# Nanobody variants against ribosomal silencing factor RsfS

Target, RsfS from Gammaproteobacteria: MQVEEIKSFINEKIDELKARDVLELDVSQKSSFTQCMLICSGNSKQHVRSIAKHVALEAKRSELEMVGIEGEDTGEWVLVDFGDVILHVMTDEQRDHYQIEKLWQ

Starting nanobody, numbered sequentially along the chain: QVQLQESGGGLVQAGGSLRLSCAASGITSSNYIAAWYRQTPGKQRERIAIINPIGTAVYVDSVKGRFTISRDDAKNTMYLQMNSLIPEDTAVYYCNLGVFTSSGPQNFWGRGTQVTVSS

Predicted starting complex, target first:
């Protein structure tokens, strides 16, 4: 699956669970590899877990290769890694602490 | 200028261990995502481990259970502990930082360090 298809898949699934403040960043320009970050927020640790789990489960059902999912135990900042695209699901507290939106403004 | 320098590579026998270090200069905070990549001749670089600022790490299956990525933010240094090495781990290993800047995240790469695992 191409990077654009992976991004579209993730955006659809996070929208289904009402993820907020979606931010997309392309952090690599080299021809030998590509990296894209998708970042979104959940309302609580449980909401963050639910968003990340939904994406991971639906990726499995769609036979989309996933490198892994980590951080569910705390629910503060969960990574769902698809290789060329990495989804970050964060609580507002973590988002504010690292000021991700402010750094890109 | 952000600059990264890997060290700790070398020749090791199968079953052995190495600890790679990635020293970062020119950064002013721990606000970055860190990763290790490796590359064998004729192949694309492969991301094998990634770690975020709160310590959450993801590994590819081929190294899971054997390699551990970590970071020491006081020293601006990232590590890769490699245990139970096998000849297939032979590669040039690169560190990568995705540093959050006012212009968005920027990637910085080290020059790489050779790891050779003999049978």
């Amino acid at each position: 699956m191409q990077v654009e298809e992976i991004k579209s898949f993730i955006n659809e699934k996070i929208d289904e669970l009402k993820a907020r403040d979606v931010l997309e960043l392309d952090v690599s320009q080299k021809s030998s590899f590509t990296q894209c970050m998708l970042i979104c927020s959940g309302n609580s640790k449980q909401h963050v877990r639910s968003i990340a789990k939904h994406v991971a489960l639906e990726a499995k059902r769609s036979e989309l290769e996933m490198v892994g999912i980590e951080g569910e135990d705390t629910g503060e900042w969960v990574l769902v890694d698809f290789g060329d695209v990495i989804l970050h699901v964060m609580t507002d507290e973590q988002r504010d602490h690292y000021q991700i939106e402010k750094l890109w403004q | 200028q952000v600059q990264l320098q890997e060290s700790g590579g070398g020749l090791v026998q199968a079953g052995g261990s190495l600890r790679l270090s990635c020293a970062a200069s020119g950064i002013t905070s721990s606000n970055y995502i860190a990763a290790w990549y490796r590359q064998t001749p004729g192949k694309q670089r492969e991301r094998i481990a990634i770690i975020n600022p709160i310590g959450t790490a993801v590994y590819v299956d081929s190294v899971k259970g054997r390699f551990t990525i970590s970071r020491d933010d006081a020293k601006n240094t990232m590590y890769l502990q490699m245990n139970s090495l096998i000849p297939e781990d032979t590669a040039v290993y690169y560190c990568n930082l995705g540093v959050f800047t006012s212009s968005g995240p920027q990637n910085f790469w080290g020059r790489g360090t050779q790891v050779t695992v003999s049978s």

Every structure and binding outcome described here is a computational prediction, not a measurement.

## Variant 1

What does G104->E, in the binder's CDR3, do to the starting design?

Prediction: Binding is stronger. The glycine only grazes target L103, and the glutamate has no stable contact, but binder F100 gains packing against target W77. The benefit may be indirect, since replacing a flexible glycine can change how a loop sits. This variant becomes the parent sequence.

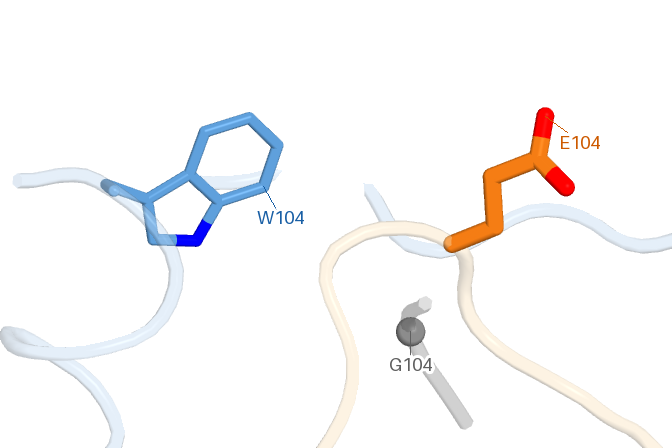
G104->E near target W104, with the old side chain in gray, the new one in orange and target residues in blue. Throughout, dashed lines are the polar contacts of just the one model drawn; the text follows the consensus of the predictions, so the two can differ.

## Variant 2

How does N107->L, also in CDR3, compare with the parent sequence?

Prediction: It binds more weakly. Both side chains rest against target V27, so the more hydrophobic leucine finds no new partner. Elsewhere, binder N31 loses its hydrogen bond to the backbone of target Y98, though that need not be the cause. The parent sequence keeps N107.

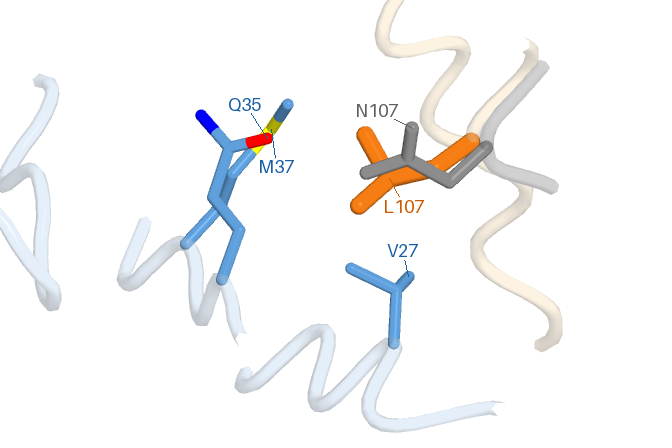
N107->L with target V27, Q35 and M37.

## Variant 3

What follows from I54->G/S102->G, which puts a glycine in both CDR2 and CDR3?

Prediction: Binding is much weaker, and the pair is dropped. In the parent sequence, binder I54 lies against the aromatic rings of target W77 and Y98, while binder S102 only brushes target L103. The variant has no reliable binding geometry. Removing the isoleucine is the likelier cause, but this pair cannot establish that.

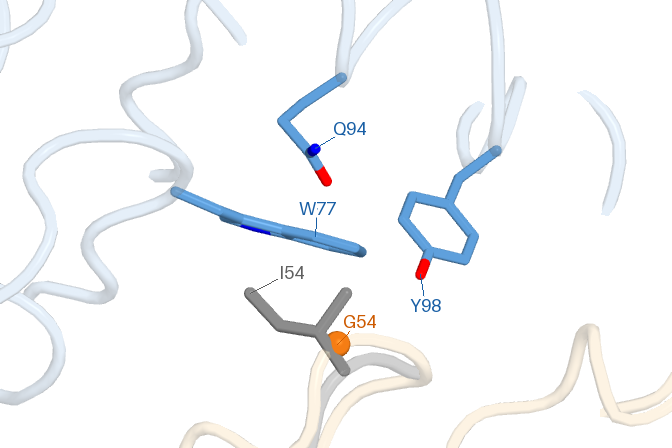
I54->G with target W77, Q94 and Y98.

## Variant 4

What does I54->G do alone?

Prediction: The single replacement also gives far weaker binding, with no dependable placement on the target. Glycine has no side chain to cover target W77 and Y98, which suggests that this hydrophobic contact anchors CDR2. The parent sequence retains I54.

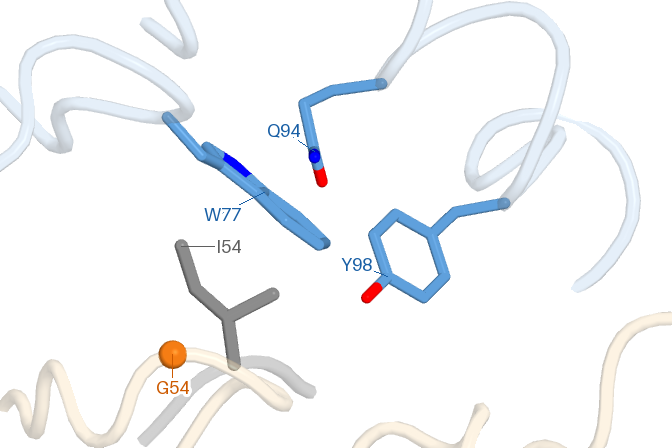
I54->G with target W77, Q94 and Y98.

## Variant 5

How does the binder respond to N52->S/S102->G, in CDR2 and CDR3?

Prediction: It binds much more weakly, so neither replacement is kept. Binder N52 sits against target W77, and the shorter serine may not reach the ring as well. However, the complex is too uncertain to show new contacts, and the glycine at binder position 102 could also contribute.

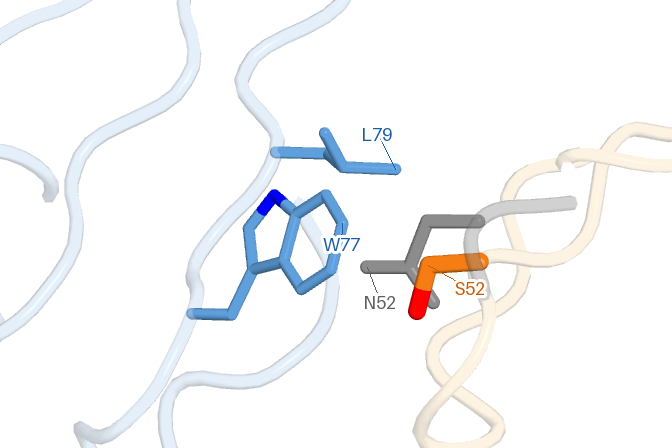
N52->S with target W77 and L79.

## Variant 6

What is the effect of I54->S in CDR2?

Prediction: Binding is far weaker, and I54 stays. No convincing complex forms. Serine is small and polar, so it probably cannot supply the hydrocarbon surface that isoleucine presents to target W77 and Y98.

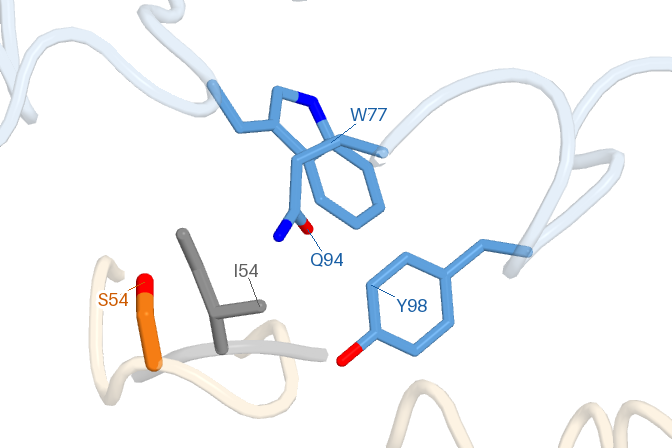
I54->S with target W77, Q94 and Y98.

## Variant 7

How does I54->N/S102->W fare, with an amide in CDR2 and a large ring in CDR3?

Prediction: Much weaker binding results, and the parent sequence stands. The binder's position on the target is unresolved. Asparagine is close to isoleucine in size, but its polar amide may be a poor substitute against target W77 and Y98. The tryptophan replaces a serine that hardly meets target L103, and its effect cannot be separated.

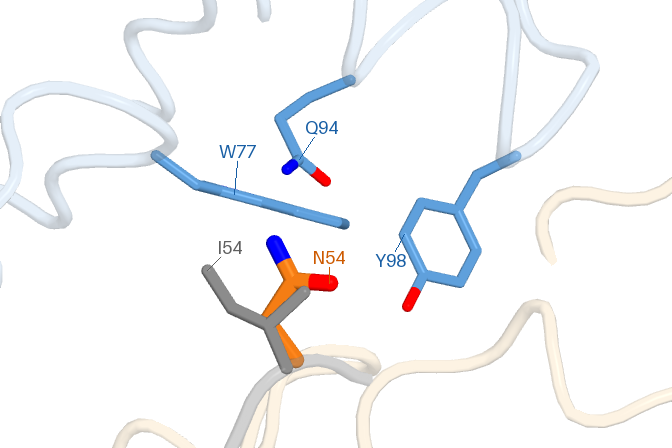
I54->N with target W77, Q94 and Y98, the variant overlaid on the parent sequence's pose.

## Variant 8

What happens when N52->S/I54->G shrinks two CDR2 side chains together?

Prediction: Binding is again much weaker, and the pair is discarded. Both original residues contact target W77, and the variant finds no reliable fit. I54->G alone has a similar result, so this says little about the serine.

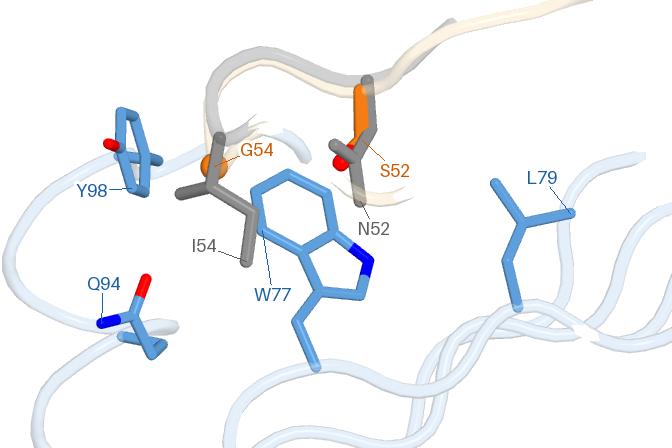
N52->S/I54->G with target W77, L79, Q94 and Y98.

## Variant 9

What comes of N52->R/G98->F, which enlarges one residue in CDR2 and one in CDR3?

Prediction: The variant binds far more weakly and is not carried forward. In the parent sequence, binder N52 contacts target W77 and binder G98 has no lasting partner. A long, charged arginine may not fit beside W77, but with two replacements and no trustworthy complex, neither can be singled out.

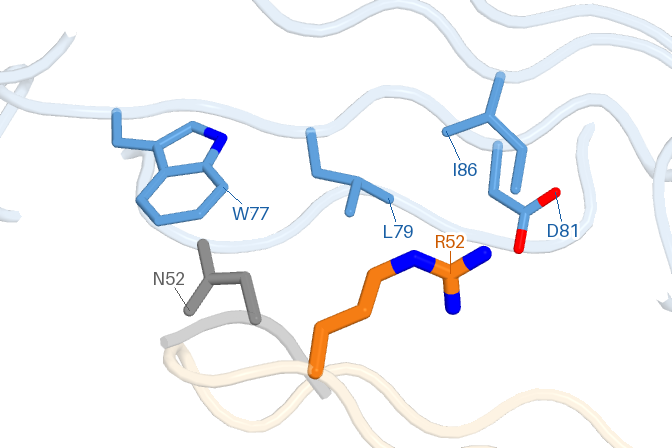
N52->R with target W77, L79, D81 and I86.

## Variant 10

What does T56->V, in CDR2, do to binding?

Prediction: Binding becomes stronger. Threonine lies against target E70 and L79, and valine keeps both contacts while adding target G71. Exchanging a hydroxyl for a methyl preserves the branched shape and plausibly suits the nonpolar L79 better. The gain comes even though binder N31 loses its hydrogen bond to the backbone of target Y98. The parent sequence now carries G104->E/T56->V.

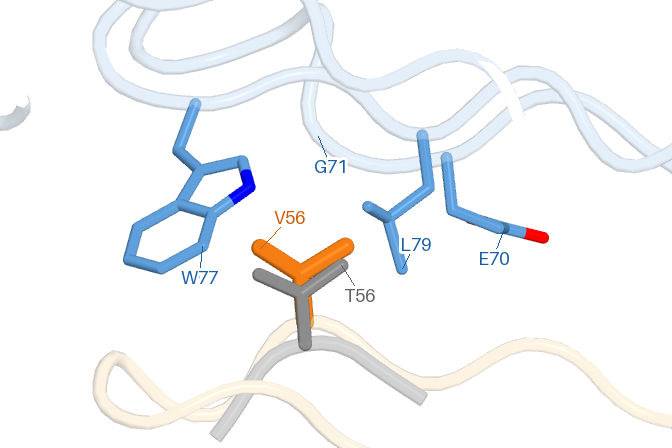
T56->V with target E70, G71, W77 and L79.

## Variant 11

How does V58->H, further along CDR2, affect the new parent sequence?

Prediction: It makes binding much weaker. Valine contacts target E70, L79 and D81. Histidine keeps E70 and D81, forms a hydrogen bond to D81 and reaches target V67 and G68, but loses L79. The whole binder shifts, and its framework Y37 meets target F33. The added contacts apparently do not repay the displacement and the lost hydrophobic packing. V58 is retained.

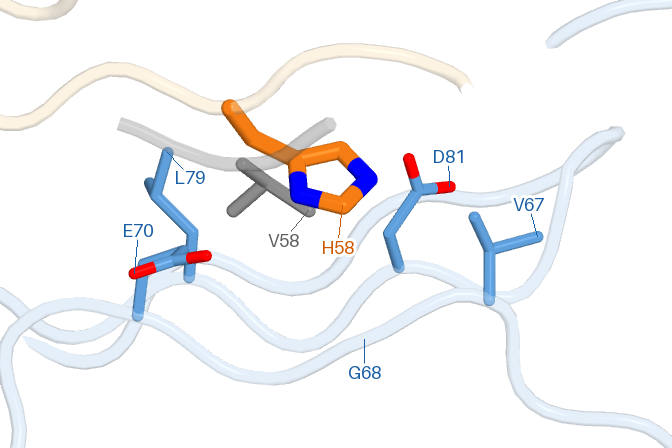
V58->H with target V67, G68, E70, L79 and D81.

## Variant 12

What is the result of N52->S by itself in CDR2?

Prediction: Binding is far weaker, so the parent sequence keeps N52. With no credible bound arrangement even for this single replacement, the asparagine itself appears to matter. It may fill the space beside target W77 or help shape the loop in a way serine cannot.

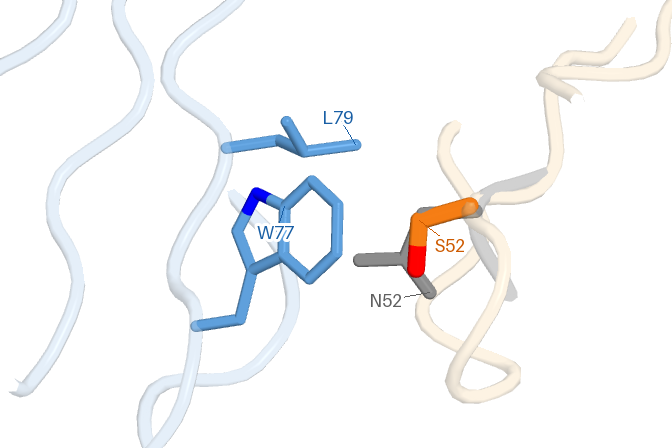
N52->S with target W77 and L79.

## Variant 13

How does P53->F/N107->S, in CDR2 and CDR3, perform?

Prediction: This pair binds much more weakly and is set aside. In the parent sequence, binder P53 nestles against target W77 and Y98, and binder N107 now touches target F33. The variant cannot be placed with confidence. Phenylalanine is bulkier than proline and lacks its backbone constraint, which may disturb CDR2, but the serine could share responsibility.

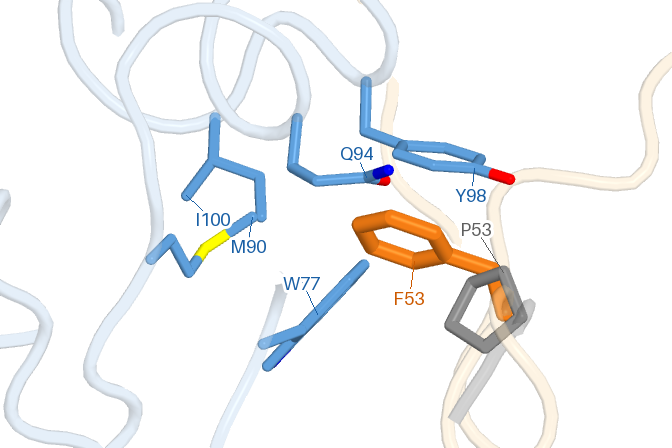
P53->F with target W77, M90, Q94, Y98 and I100, the variant superimposed on the parent sequence's pose.

## Variant 14

What does N52->A/T101->G, trimming both CDR2 and CDR3, produce?

Prediction: Binding is far weaker, and the parent sequence is unchanged. No well-defined complex emerges. Alanine removes the amide beside target W77, consistent with a need for asparagine there. Binder T101 only skims target L103, but a glycine could loosen CDR3, so the cause remains open.

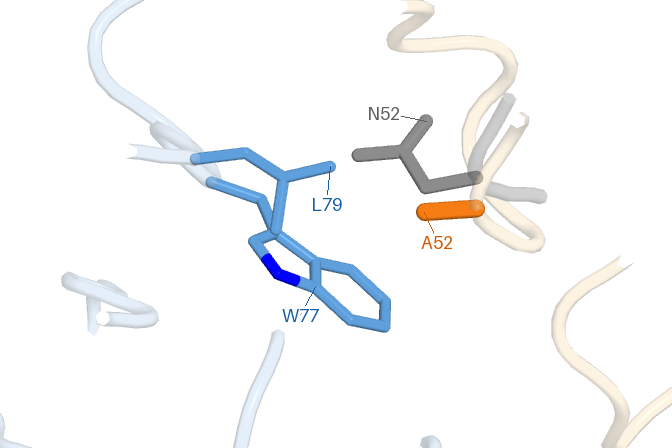
N52->A with target W77 and L79.

## Variant 15

What happens with P53->K in CDR2?

Prediction: Much weaker binding follows, and P53 stays. The binder has no reliable position on the target. Proline's compact ring probably both fits against target W77 and Y98 and holds the turn that presents binder N52 and I54. A flexible, charged lysine is poorly suited to either role.

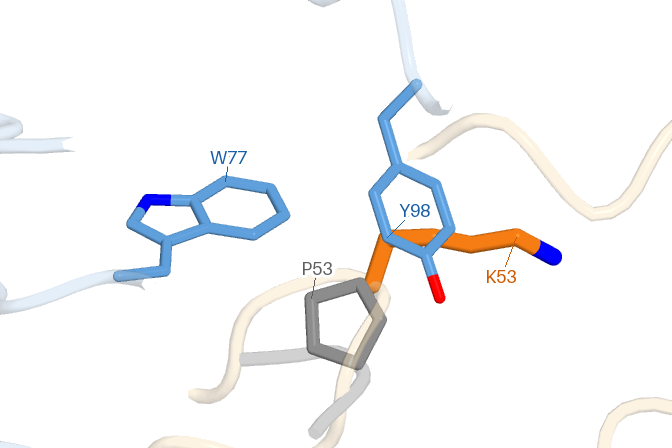
P53->K with target W77 and Y98.

## Variant 16

How does V56->L, in CDR2, change binding?

Prediction: It becomes far weaker, and the valine is kept. The fit against target E70, G71 and L79 gives way to an uncertain complex. Leucine is also hydrophobic, but it is longer and branches farther from the backbone. Since threonine is tolerated and valine preferred, the site seems to need their compact shape.

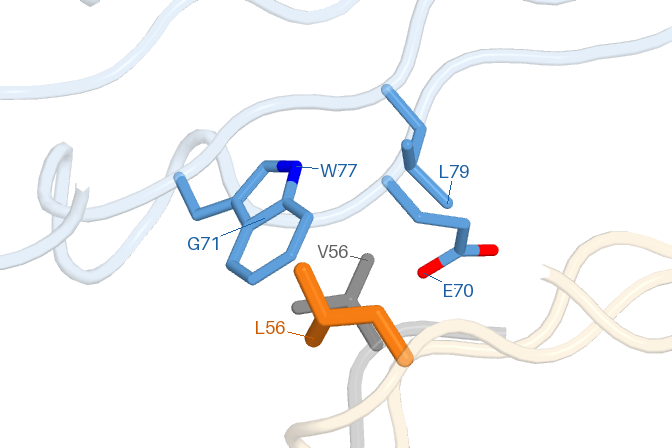
V56->L with target E70, G71, W77 and L79.

## Variant 17

What is the effect of A57->E, between the two CDR2 valines?

Prediction: Binding is much weaker, so A57 remains. Both alanine and glutamate make only marginal contact with target E70, and binder N31 even regains its hydrogen bond to the backbone of target Y98. The contacts do not explain the loss, although repulsion from the acidic E70 is possible.

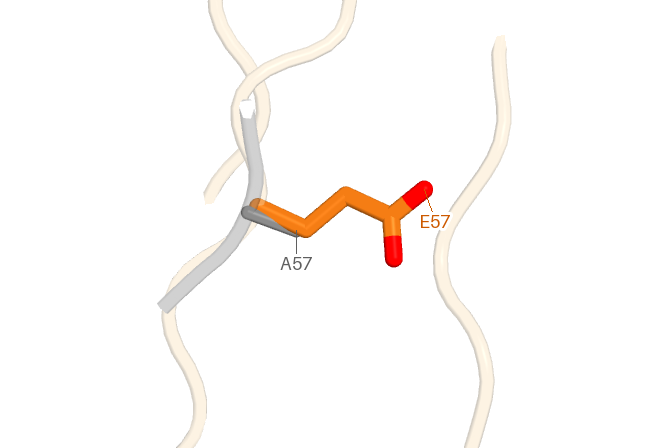
A57->E, with no target residue near enough to be drawn.

## Variant 18

What does G98->F/N107->L, with both replacements in CDR3, do to the parent sequence?

Prediction: Binding is much stronger. Binder G98 scarcely reaches target F33, whereas the phenylalanine lies across a hydrophobic patch of target L25, V27 and M37. At binder position 107, contact moves from target F33 to V27. Elsewhere, binder I33 gains target M37, binder V58 gains target V67, and binder N31 recovers its hydrogen bond to the backbone of target Y98.

N107->L alone weakens predicted binding in variant 2, so the phenylalanine may drive the gain, or the two may cooperate around V27. G98->F is never tested alone, and the credit belongs to the pair. Both replacements enter the parent sequence.

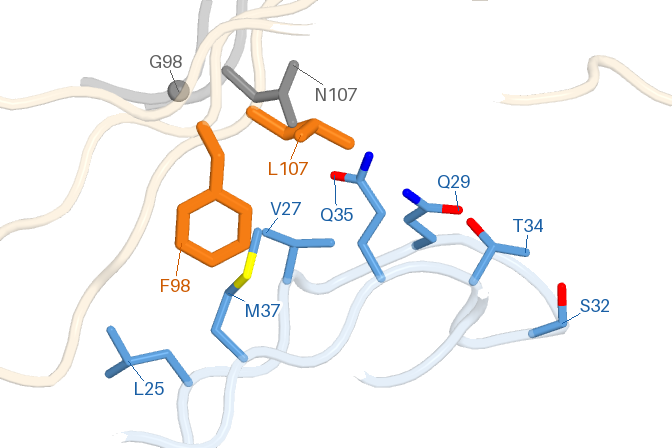
G98->F/N107->L with target L25, V27, Q29, S32, T34, Q35 and M37.

## Variant 19

How does V58->Y, in CDR2, compare with this parent sequence?

Prediction: It binds far more weakly, and V58 is kept. Valine now sits among target V67, G68, E70, L79 and D81, while the tyrosine variant yields no dependable complex. As with histidine, a ring is probably too bulky for this space.

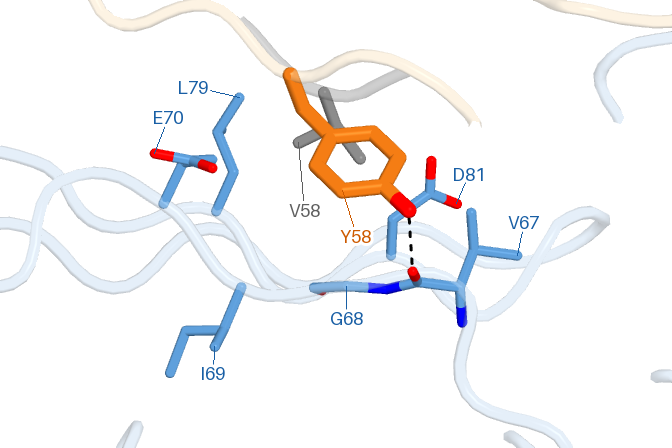
V58->Y with target V67, G68, I69, E70, L79 and D81.

## The resulting design

The best design carries T56->V/G98->F/G104->E/N107->L. Its modelled interface is confident, and its predicted binding is much stronger than the starting design's.

Final sequence: QVQLQESGGGLVQAGGSLRLSCAASGITSSNYIAAWYRQTPGKQRERIAIINPIGVAVYVDSVKGRFTISRDDAKNTMYLQMNSLIPEDTAVYYCNLFVFTSSEPQLFWGRGTQVTVSS

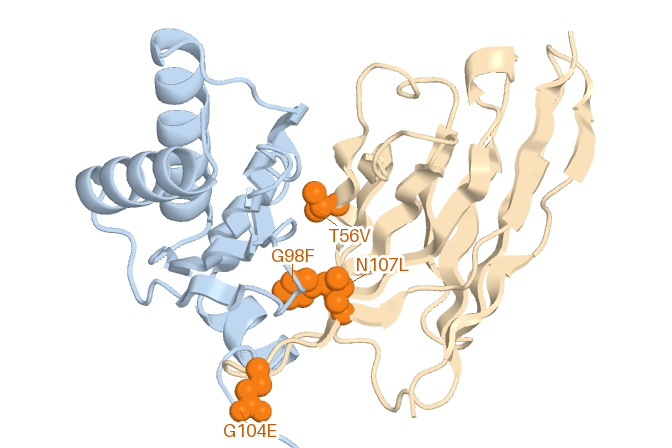
The whole final complex, with the target in pale blue, the binder in pale orange and the side chains that differ from the start as orange spheres.

## What RsfS wants from a binder

The predictions favor keeping binder N52, P53 and I54 against target W77, with the latter two also covering target Y98. This segment appears to need an asparagine, a rigid proline and a branched hydrophobic side chain. Every variant that alters it has much weaker predicted binding.

Beside it, on the target strands around E70 and L79, the predictions favor valine at binder positions 56 and 58. Avoid leucine at 56, glutamate at 57 and rings such as histidine or tyrosine at 58.

The hydrophobic patch of target L25, V27 and M37 favors binder F98 and L107 together, with binder P105 and I33 also contributing contacts. Glutamate is favored over glycine at binder position 104, probably indirectly.

Binder R47 forms a salt bridge with target D81, and binder N31 a hydrogen bond to the backbone of target Y98, but neither residue is varied, so their importance is untested. An extra hydrogen bond does not ensure stronger predicted binding here, and the predictions mainly favor a close fit in CDR2 together with hydrophobic cover from CDR3.